The binder covers a largely helical surface of the target, a four helix bundle protein from Bacteria candidate phyla, where exposed hydrophobic side chains lie among charged and small polar ones.

Target sequence: MSDFRDLEVWKEAHALTLEIYKVTNKLPKSEQFVLISQIRRAAISVESNIAEGEGRYGKADRLRFFVDSRASIKEVQTQLLIIKDLYKTVSEETLGLFDRYEILIKKLNSLINYRRKYN

The starting design is a 70-residue minibinder with three helices: MNPFNKVNAKYKKKAEALFKKYGLPFSSAGFTLEMLKAIRANPKALKEFVAILRAQSKEYDPLAKKYLSQ

Co-folded model of the target and the binder:
């Protein structure tokens, strides 16, 4: 697999990033510099670290980027819970995104375990 | 290094220094509700934090725009 755009975990991470932009567009402009900017950056870090890890030759370097991606997922999930608690009008949507990121963590864990075992 | 990680690490250091300057809680694991409440309760710290975030945006947003437009 030579192109990260073909990797299923990257495809889902990218779709989730777009959903983060959609849901945060519904938040008040007063949230721009703290909540909105922080969660959007965390979402991009999820997918960009997957892409970087897929392009690495060294096993240790590759795994480090995948672990960084997993940490960024947890950052996104933490911030989704903050948004859910503060903005009831998007509560169900943010909870749905939280659950999709949880599935993504499981897929990423499987990828990490496979790469650790087989190369 | 991932260019997003490089920019984010630079500004995470600046944010950490700012939170320590004002005696505010800071988590290296990510931005928390405790951090949000604390910074909003301190207008002087909030103004400086927004300046850090604006500077971060100037570096980060062009990278993100290019990446997402592909």
């Amino acid at each position: 697999m030579s192109d990260f755009r073909d990797l299923e975990v990257w495809k889902e991470a990218h779709a989730l990033t777009l959903e983060i932009y959609k849901v945060t567009n519904k938040l008040p402009k007063s949230e721009q510099f703290v909540l909105i900017s922080q969660i959007r950056r965390a979402a991009i870090s999820v997918e960009s670290n997957i892409a970087e890890g897929e392009g690495r030759y060294g096993k240790a370097d590759r795994l480090r980027f995948f672990v960084d991606s997993r940490a960024s997922i947890k950052e996104v999930q933490t911030q989704l819970l903050i948004i859910k608690d503060l903005y009831k009008t998007v509560s169900e949507e943010t909870l749905g995104l939280f659950d999709r990121y949880e599935i993504l963590i499981k897929k990423l864990n499987s990828l990490i375990n496979y790469r650790r075992k087989y190369n | 290094m991932n260019p997003f990680n490089k920019v984010n690490a630079k500004y995470k250091k600046k944010a950490e220094a700012l939170f320590k300057k004002y005696g505010l809680p800071f988590s290296s694991a990510g931005f928390t509700l405790e951090m949000l409440k604390a910074i909003r309760a301190n207008p002087k710290a909030l103004k400086e934090f927004v300046a850090i975030l604006r500077a971060q945006s100037k570096e980060y947003d062009p990278l993100a725009k290019k990446y997402l437009s592909q």

All structures here, and every shift in binding up or down, come from computation and have not been checked by experiment. Each variant is made from the best design so far, called the reference, and compared with it. Mutations are always in the binder.

Q: What does Y67N, in helix 3, do?

A: The variant ranks lower and is dropped. Tyr67 hydrogen-bonds to the target's Trp10 and Glu47 and rests against the latter. Asparagine may be too short to do the same, but the variant cannot be placed reliably on the target, so this is uncertain.

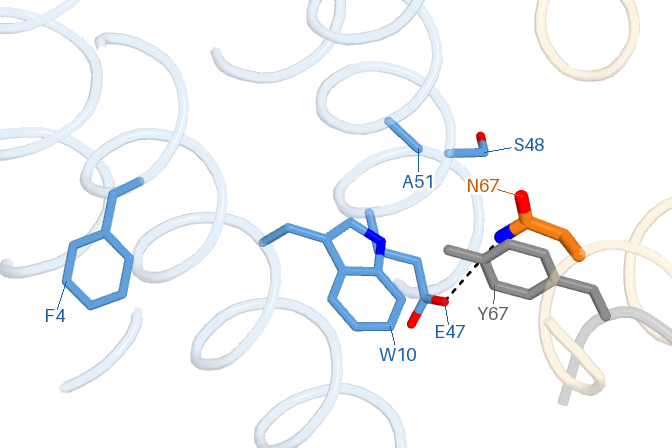
Y67N near target Trp10 and Glu47, with the old side chain gray, the new one orange and target residues blue. Dashes in these pictures mark polar contacts in a single prediction; the description keeps to bonds found in a majority of the models.

Q: How does L53D, which puts a charge in helix 3, fare?

A: It is predicted to be beneficial and joins the reference. Leu53 lies against target Phe33 and Val34. Aspartate keeps the Phe33 contact, adding a hydrogen bond to target Ser37 and a salt bridge to target Arg41. These polar partners seem to outweigh the lost packing, including that of binder Leu36 on target Val34 and Leu35.

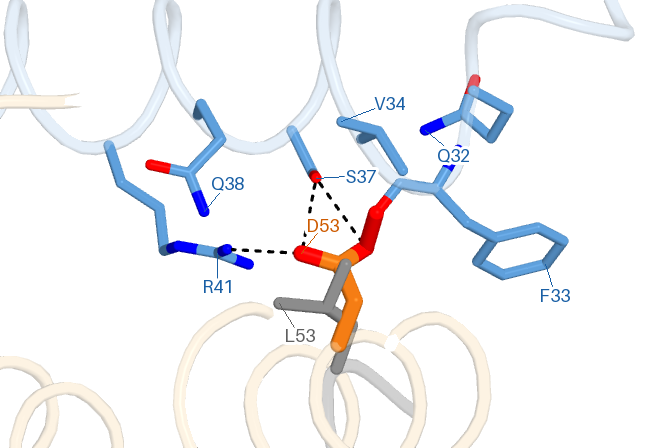
L53D with target Phe33, Val34, Ser37 and Arg41.

Q: What about R40I, in helix 2?

A: This is expected to be a much weaker binder, so Arg40 stays. The arginine forms a salt bridge with target Glu31, which isoleucine cannot supply. That loss is a plausible cause, although the variant's position on the target is uncertain.

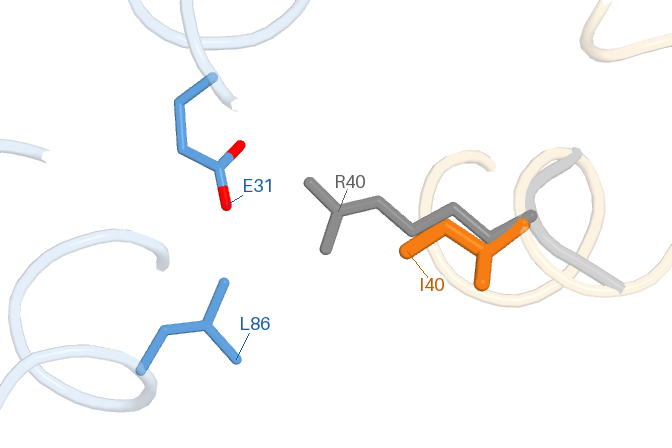
R40I laid onto the earlier design's pose, with target Glu31 and Leu86.

Q: Does L33V, also in helix 2, matter?

A: It is predicted to be neutral, and Leu33 is retained. Both side chains sit against target Ile82, suggesting that either aliphatic shape serves. A new hydrogen bond from binder Asp53 to target Gln38 brings no evident advantage.

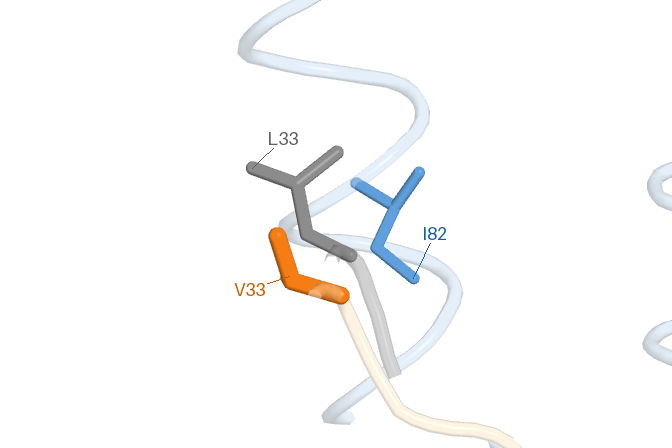
L33V beside target Ile82.

Q: What follows from N8S, in helix 1?

A: The variant ranks lower. Asn8 hydrogen-bonds to target Ser45, whereas serine, probably for lack of reach, finds no lasting partner. Binder Tyr60 picks up a bond to Ser45 and binder Phe31 meets target Gln38, apparently without compensating. Asn8 remains.

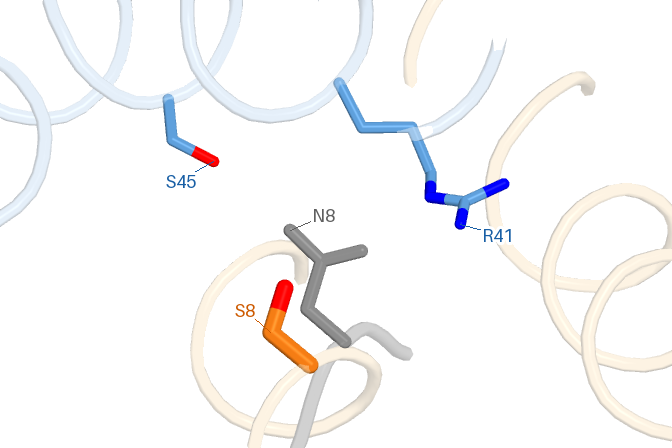
N8S with target Arg41 and Ser45.

Q: How does F31D, in the loop before helix 2, compare?

A: It is predicted to be deleterious and is set aside. The ring of Phe31 leans on target Val34, while aspartate holds no stable contact, and binder Val50 loses target Phe33. A charge seems ill suited to this hydrophobic spot.

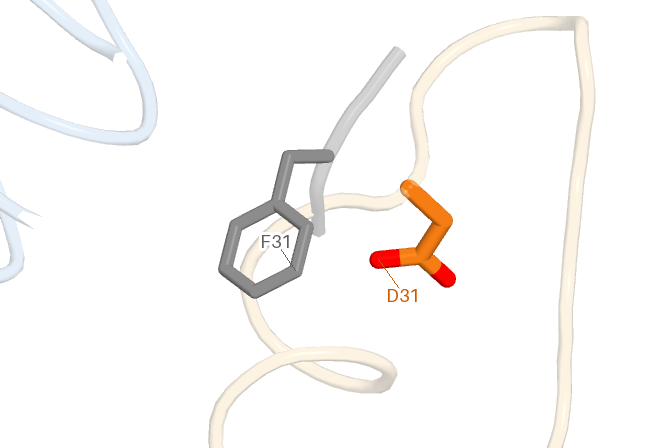
F31D, with the old binder laid onto the new pose.

Q: And F31L, at the same position?

A: This variant is expected to be a stronger binder and becomes the reference. Leucine keeps the contact with target Val34 and also reaches target Leu35 and Gln38. Its branched, nonpolar side chain probably fits here better than a flat ring.

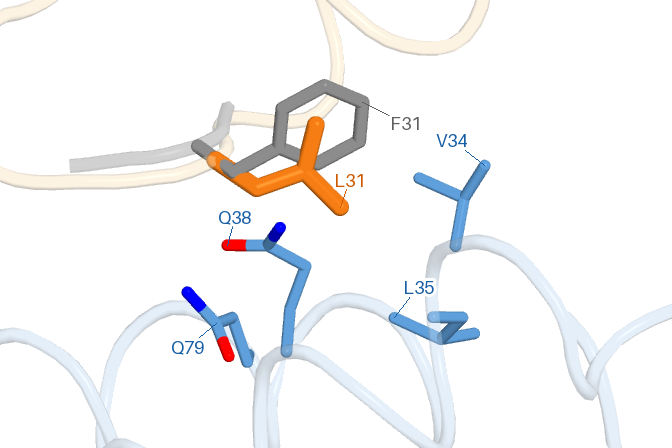
F31L with target Val34, Leu35, Gln38 and Gln79.

Q: Where does L36V, in helix 2, rank?

A: It ranks lower, leaving the reference unchanged. Leu36 only grazes target Val34, Ile82 and Leu86, and valine only grazes Val34 and Leu35. Meanwhile binder Leu31 trades target Leu35 for Gln79, so the cost may be indirect.

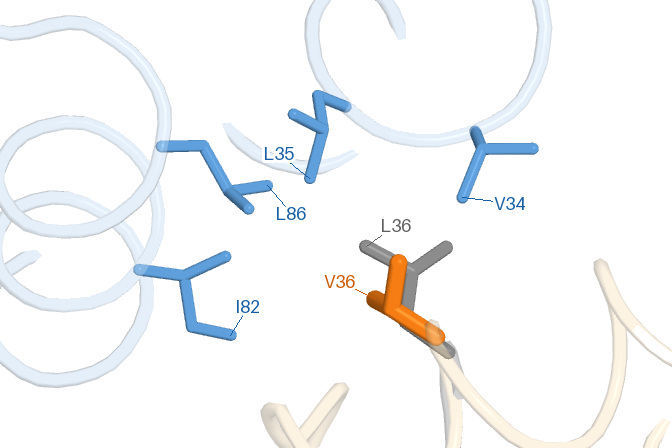
L36V with target Val34, Leu35, Ile82 and Leu86.

Q: What happens when M1I, at the N-terminus, comes with L31A in the loop?

A: The pair is predicted to be strongly deleterious, and neither is kept. Residue 1 skims the target either way, near its Arg56. Ala31 replaces leucine's packing on target Val34, Leu35 and Gln38 with glancing contacts. Lost bulk there is the likelier cause, but the mutations are not tested separately.

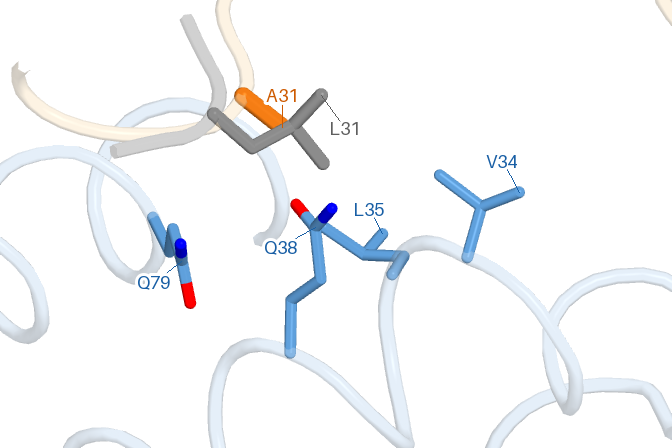
L31A with target Val34, Leu35, Gln38 and Gln79.

Q: What is the effect of Y60E, in helix 3?

A: The variant ranks far lower and is discarded. Tyr60 lies across target Arg41 and Ile44 and hydrogen-bonds to the Arg41 backbone. Glutamate still touches Arg41 and forms a salt bridge with it, but loses Ile44 and the backbone bond. Binder Asn8, Gln56 and Tyr67 also lose hydrogen bonds. The charge pair and some added packing elsewhere apparently cannot replace the ring.

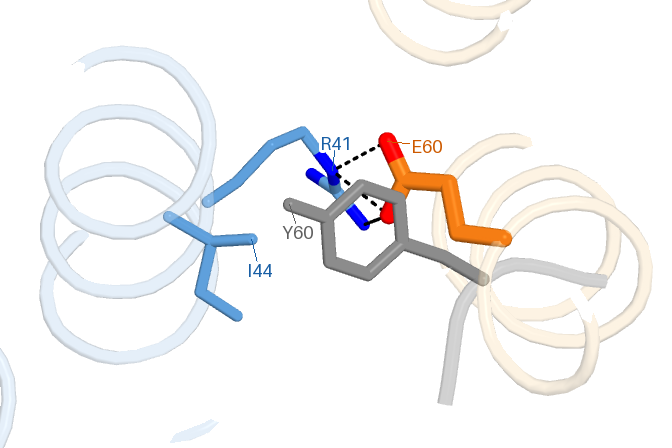
Y60E with target Arg41 and Ile44.

Q: Does L36I, an exchange of isomers, change anything?

A: A weaker binder is expected, so Leu36 stays. Isoleucine settles against target Ile82, which leucine only brushes, and binder Leu31 gains target Gln79, so the contacts do not explain the result. Both isoleucine and valine branch at the beta carbon, which may suit helix 2 less well.

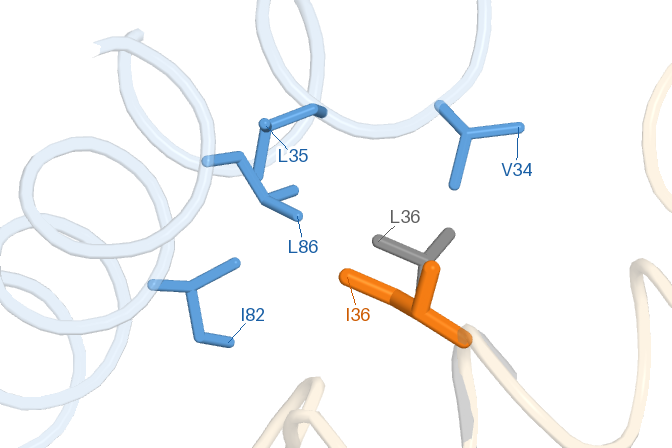
L36I with target Val34, Leu35, Ile82 and Leu86.

Q: How do F4V in helix 1 and V50W in helix 3 fare together?

A: They rank far lower and are not carried forward. Phe4 covers target Ile44 and Ser48, whereas valine scarcely reaches the surface. Trp50 meets target Phe33, as Val50 does. Binder Tyr67 loses its hydrogen bond to target Glu47, though helix 3 gains other contacts. Either mutation, or both, could be responsible.

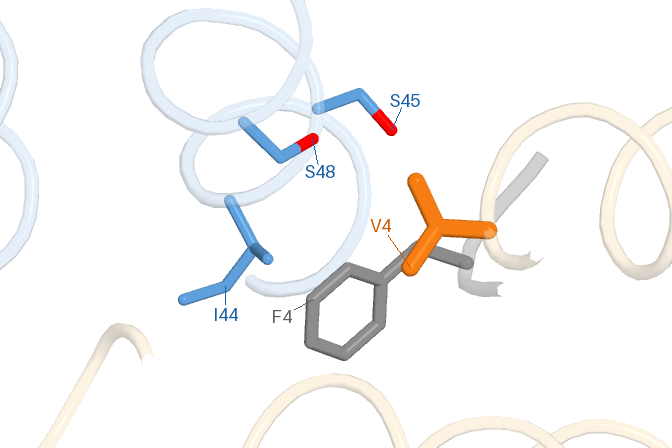
F4V with target Ile44, Ser45 and Ser48.

Q: What does Y67A do?

A: It is predicted to be deleterious, and tyrosine is retained. Alanine gives up the hydrogen bond and packing with target Glu47, and the binder shifts on the target. Its distant Asn2, Phe4 and Asn5 lose contacts while others form nearby, suggesting that Tyr67 helps set the whole pose.

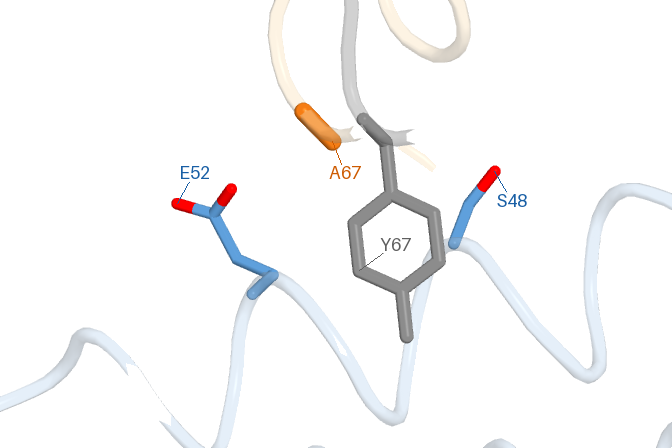
Y67A near target Ser48 and Glu52, with the old binder laid onto the new pose.

Q: What comes of combining F4M and Y60F?

A: This variant ranks higher, and both mutations enter the reference. Met4 touches target Ile44 and Ser48 more lightly than Phe4. Phe60 stays against target Arg41 and Ile44 without tyrosine's hydrogen bond. Elsewhere, binder Asn5 gains a hydrogen bond to target Asp68, and binder Lys12 a salt bridge to target Glu75, while some packing on target Phe33 and Val34 is lost. The new polar links may explain the gain, but neither mutation can be credited alone.

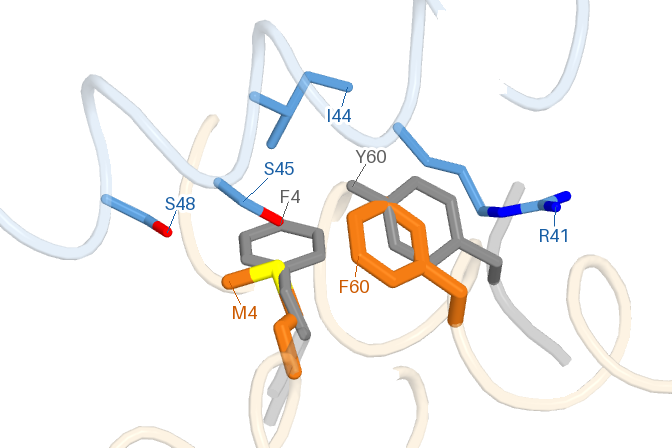
Y60F and F4M with target Arg41, Ile44, Ser45 and Ser48.

Q: How about Q70R, at the C-terminus?

A: It ranks about the same, so Gln70 stays. Both residues bond through their backbone to target Arg5, and arginine adds a salt bridge to target Glu52. At a chain end that is probably mobile and solvated, such a pair may be worth little.

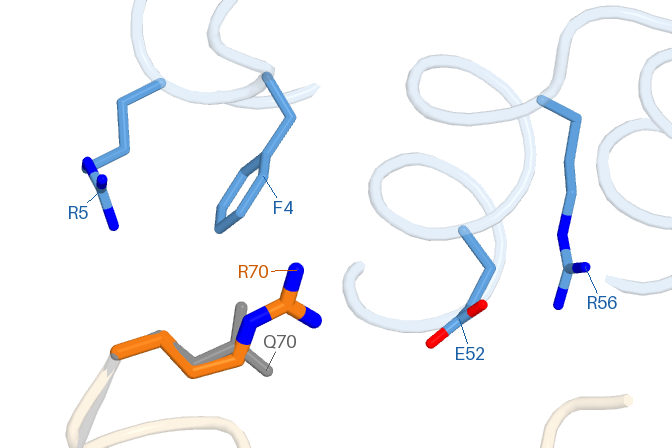
Q70R with target Arg5 and Glu52.

Q: Where does Y67Q stand?

A: It is expected to be a weaker binder and is not adopted. Tyr67 hydrogen-bonds to target Trp10 and Glu47 and lies against Ile44, Glu47 and Ser48. Glutamine bonds and packs only with Ser48. As with asparagine and alanine, the ring's breadth and the hydroxyl's reach seem to be missed.

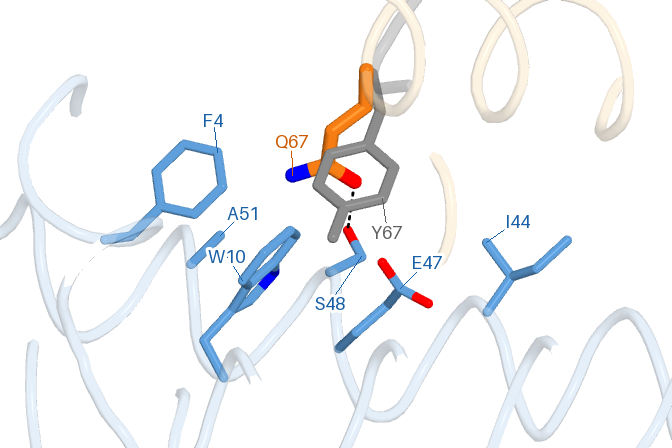
Y67Q with target Trp10, Ile44, Glu47 and Ser48.

The best design overall carries F4M, F31L, L53D and Y60F. It ranks far higher than the start, and its interface is predicted with confidence.

Final sequence: MNPMNKVNAKYKKKAEALFKKYGLPFSSAGLTLEMLKAIRANPKALKEFVAIDRAQSKEFDPLAKKYLSQ

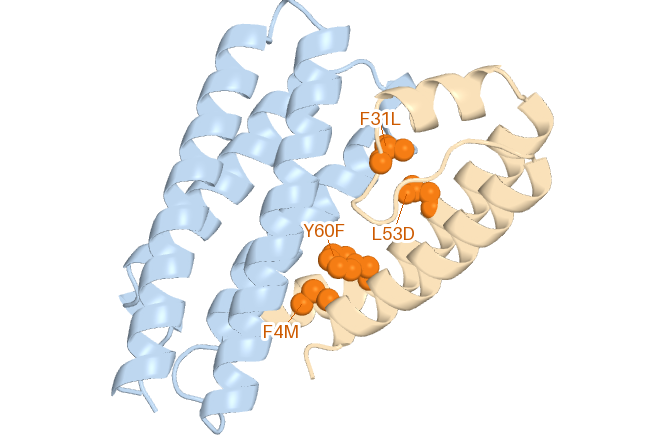
The final complex, with the target pale blue, the binder pale orange and side chains that differ from the start as orange spheres.

What, then, does this target want? Around its Arg41, the predictions favor aspartate at binder position 53 and an aromatic ring at 60 that also covers target Ile44, with binder Gln56 and Ser57 adding hydrogen bonds. On the hydrophobic surface around target Leu35 and Ile82, they favor leucine at binder positions 31 and 36, and accept leucine or valine at 33. They also favor keeping the binder's Asn8, Arg40 and Tyr67, which pair respectively with the target's Ser45, its Glu31, and its Trp10 and Glu47. Methionine at binder position 4 is supported only together with Phe60.

The predictions argue against acidic residues at binder positions 31 and 60, beta-branching at 36, isoleucine at 40, and smaller side chains at 8 or 67. The combinations M1I with L31A and F4V with V50W are also best avoided. An added salt bridge is no guarantee: it accompanies a predicted gain at 53, no change at 70 and a large loss at 60.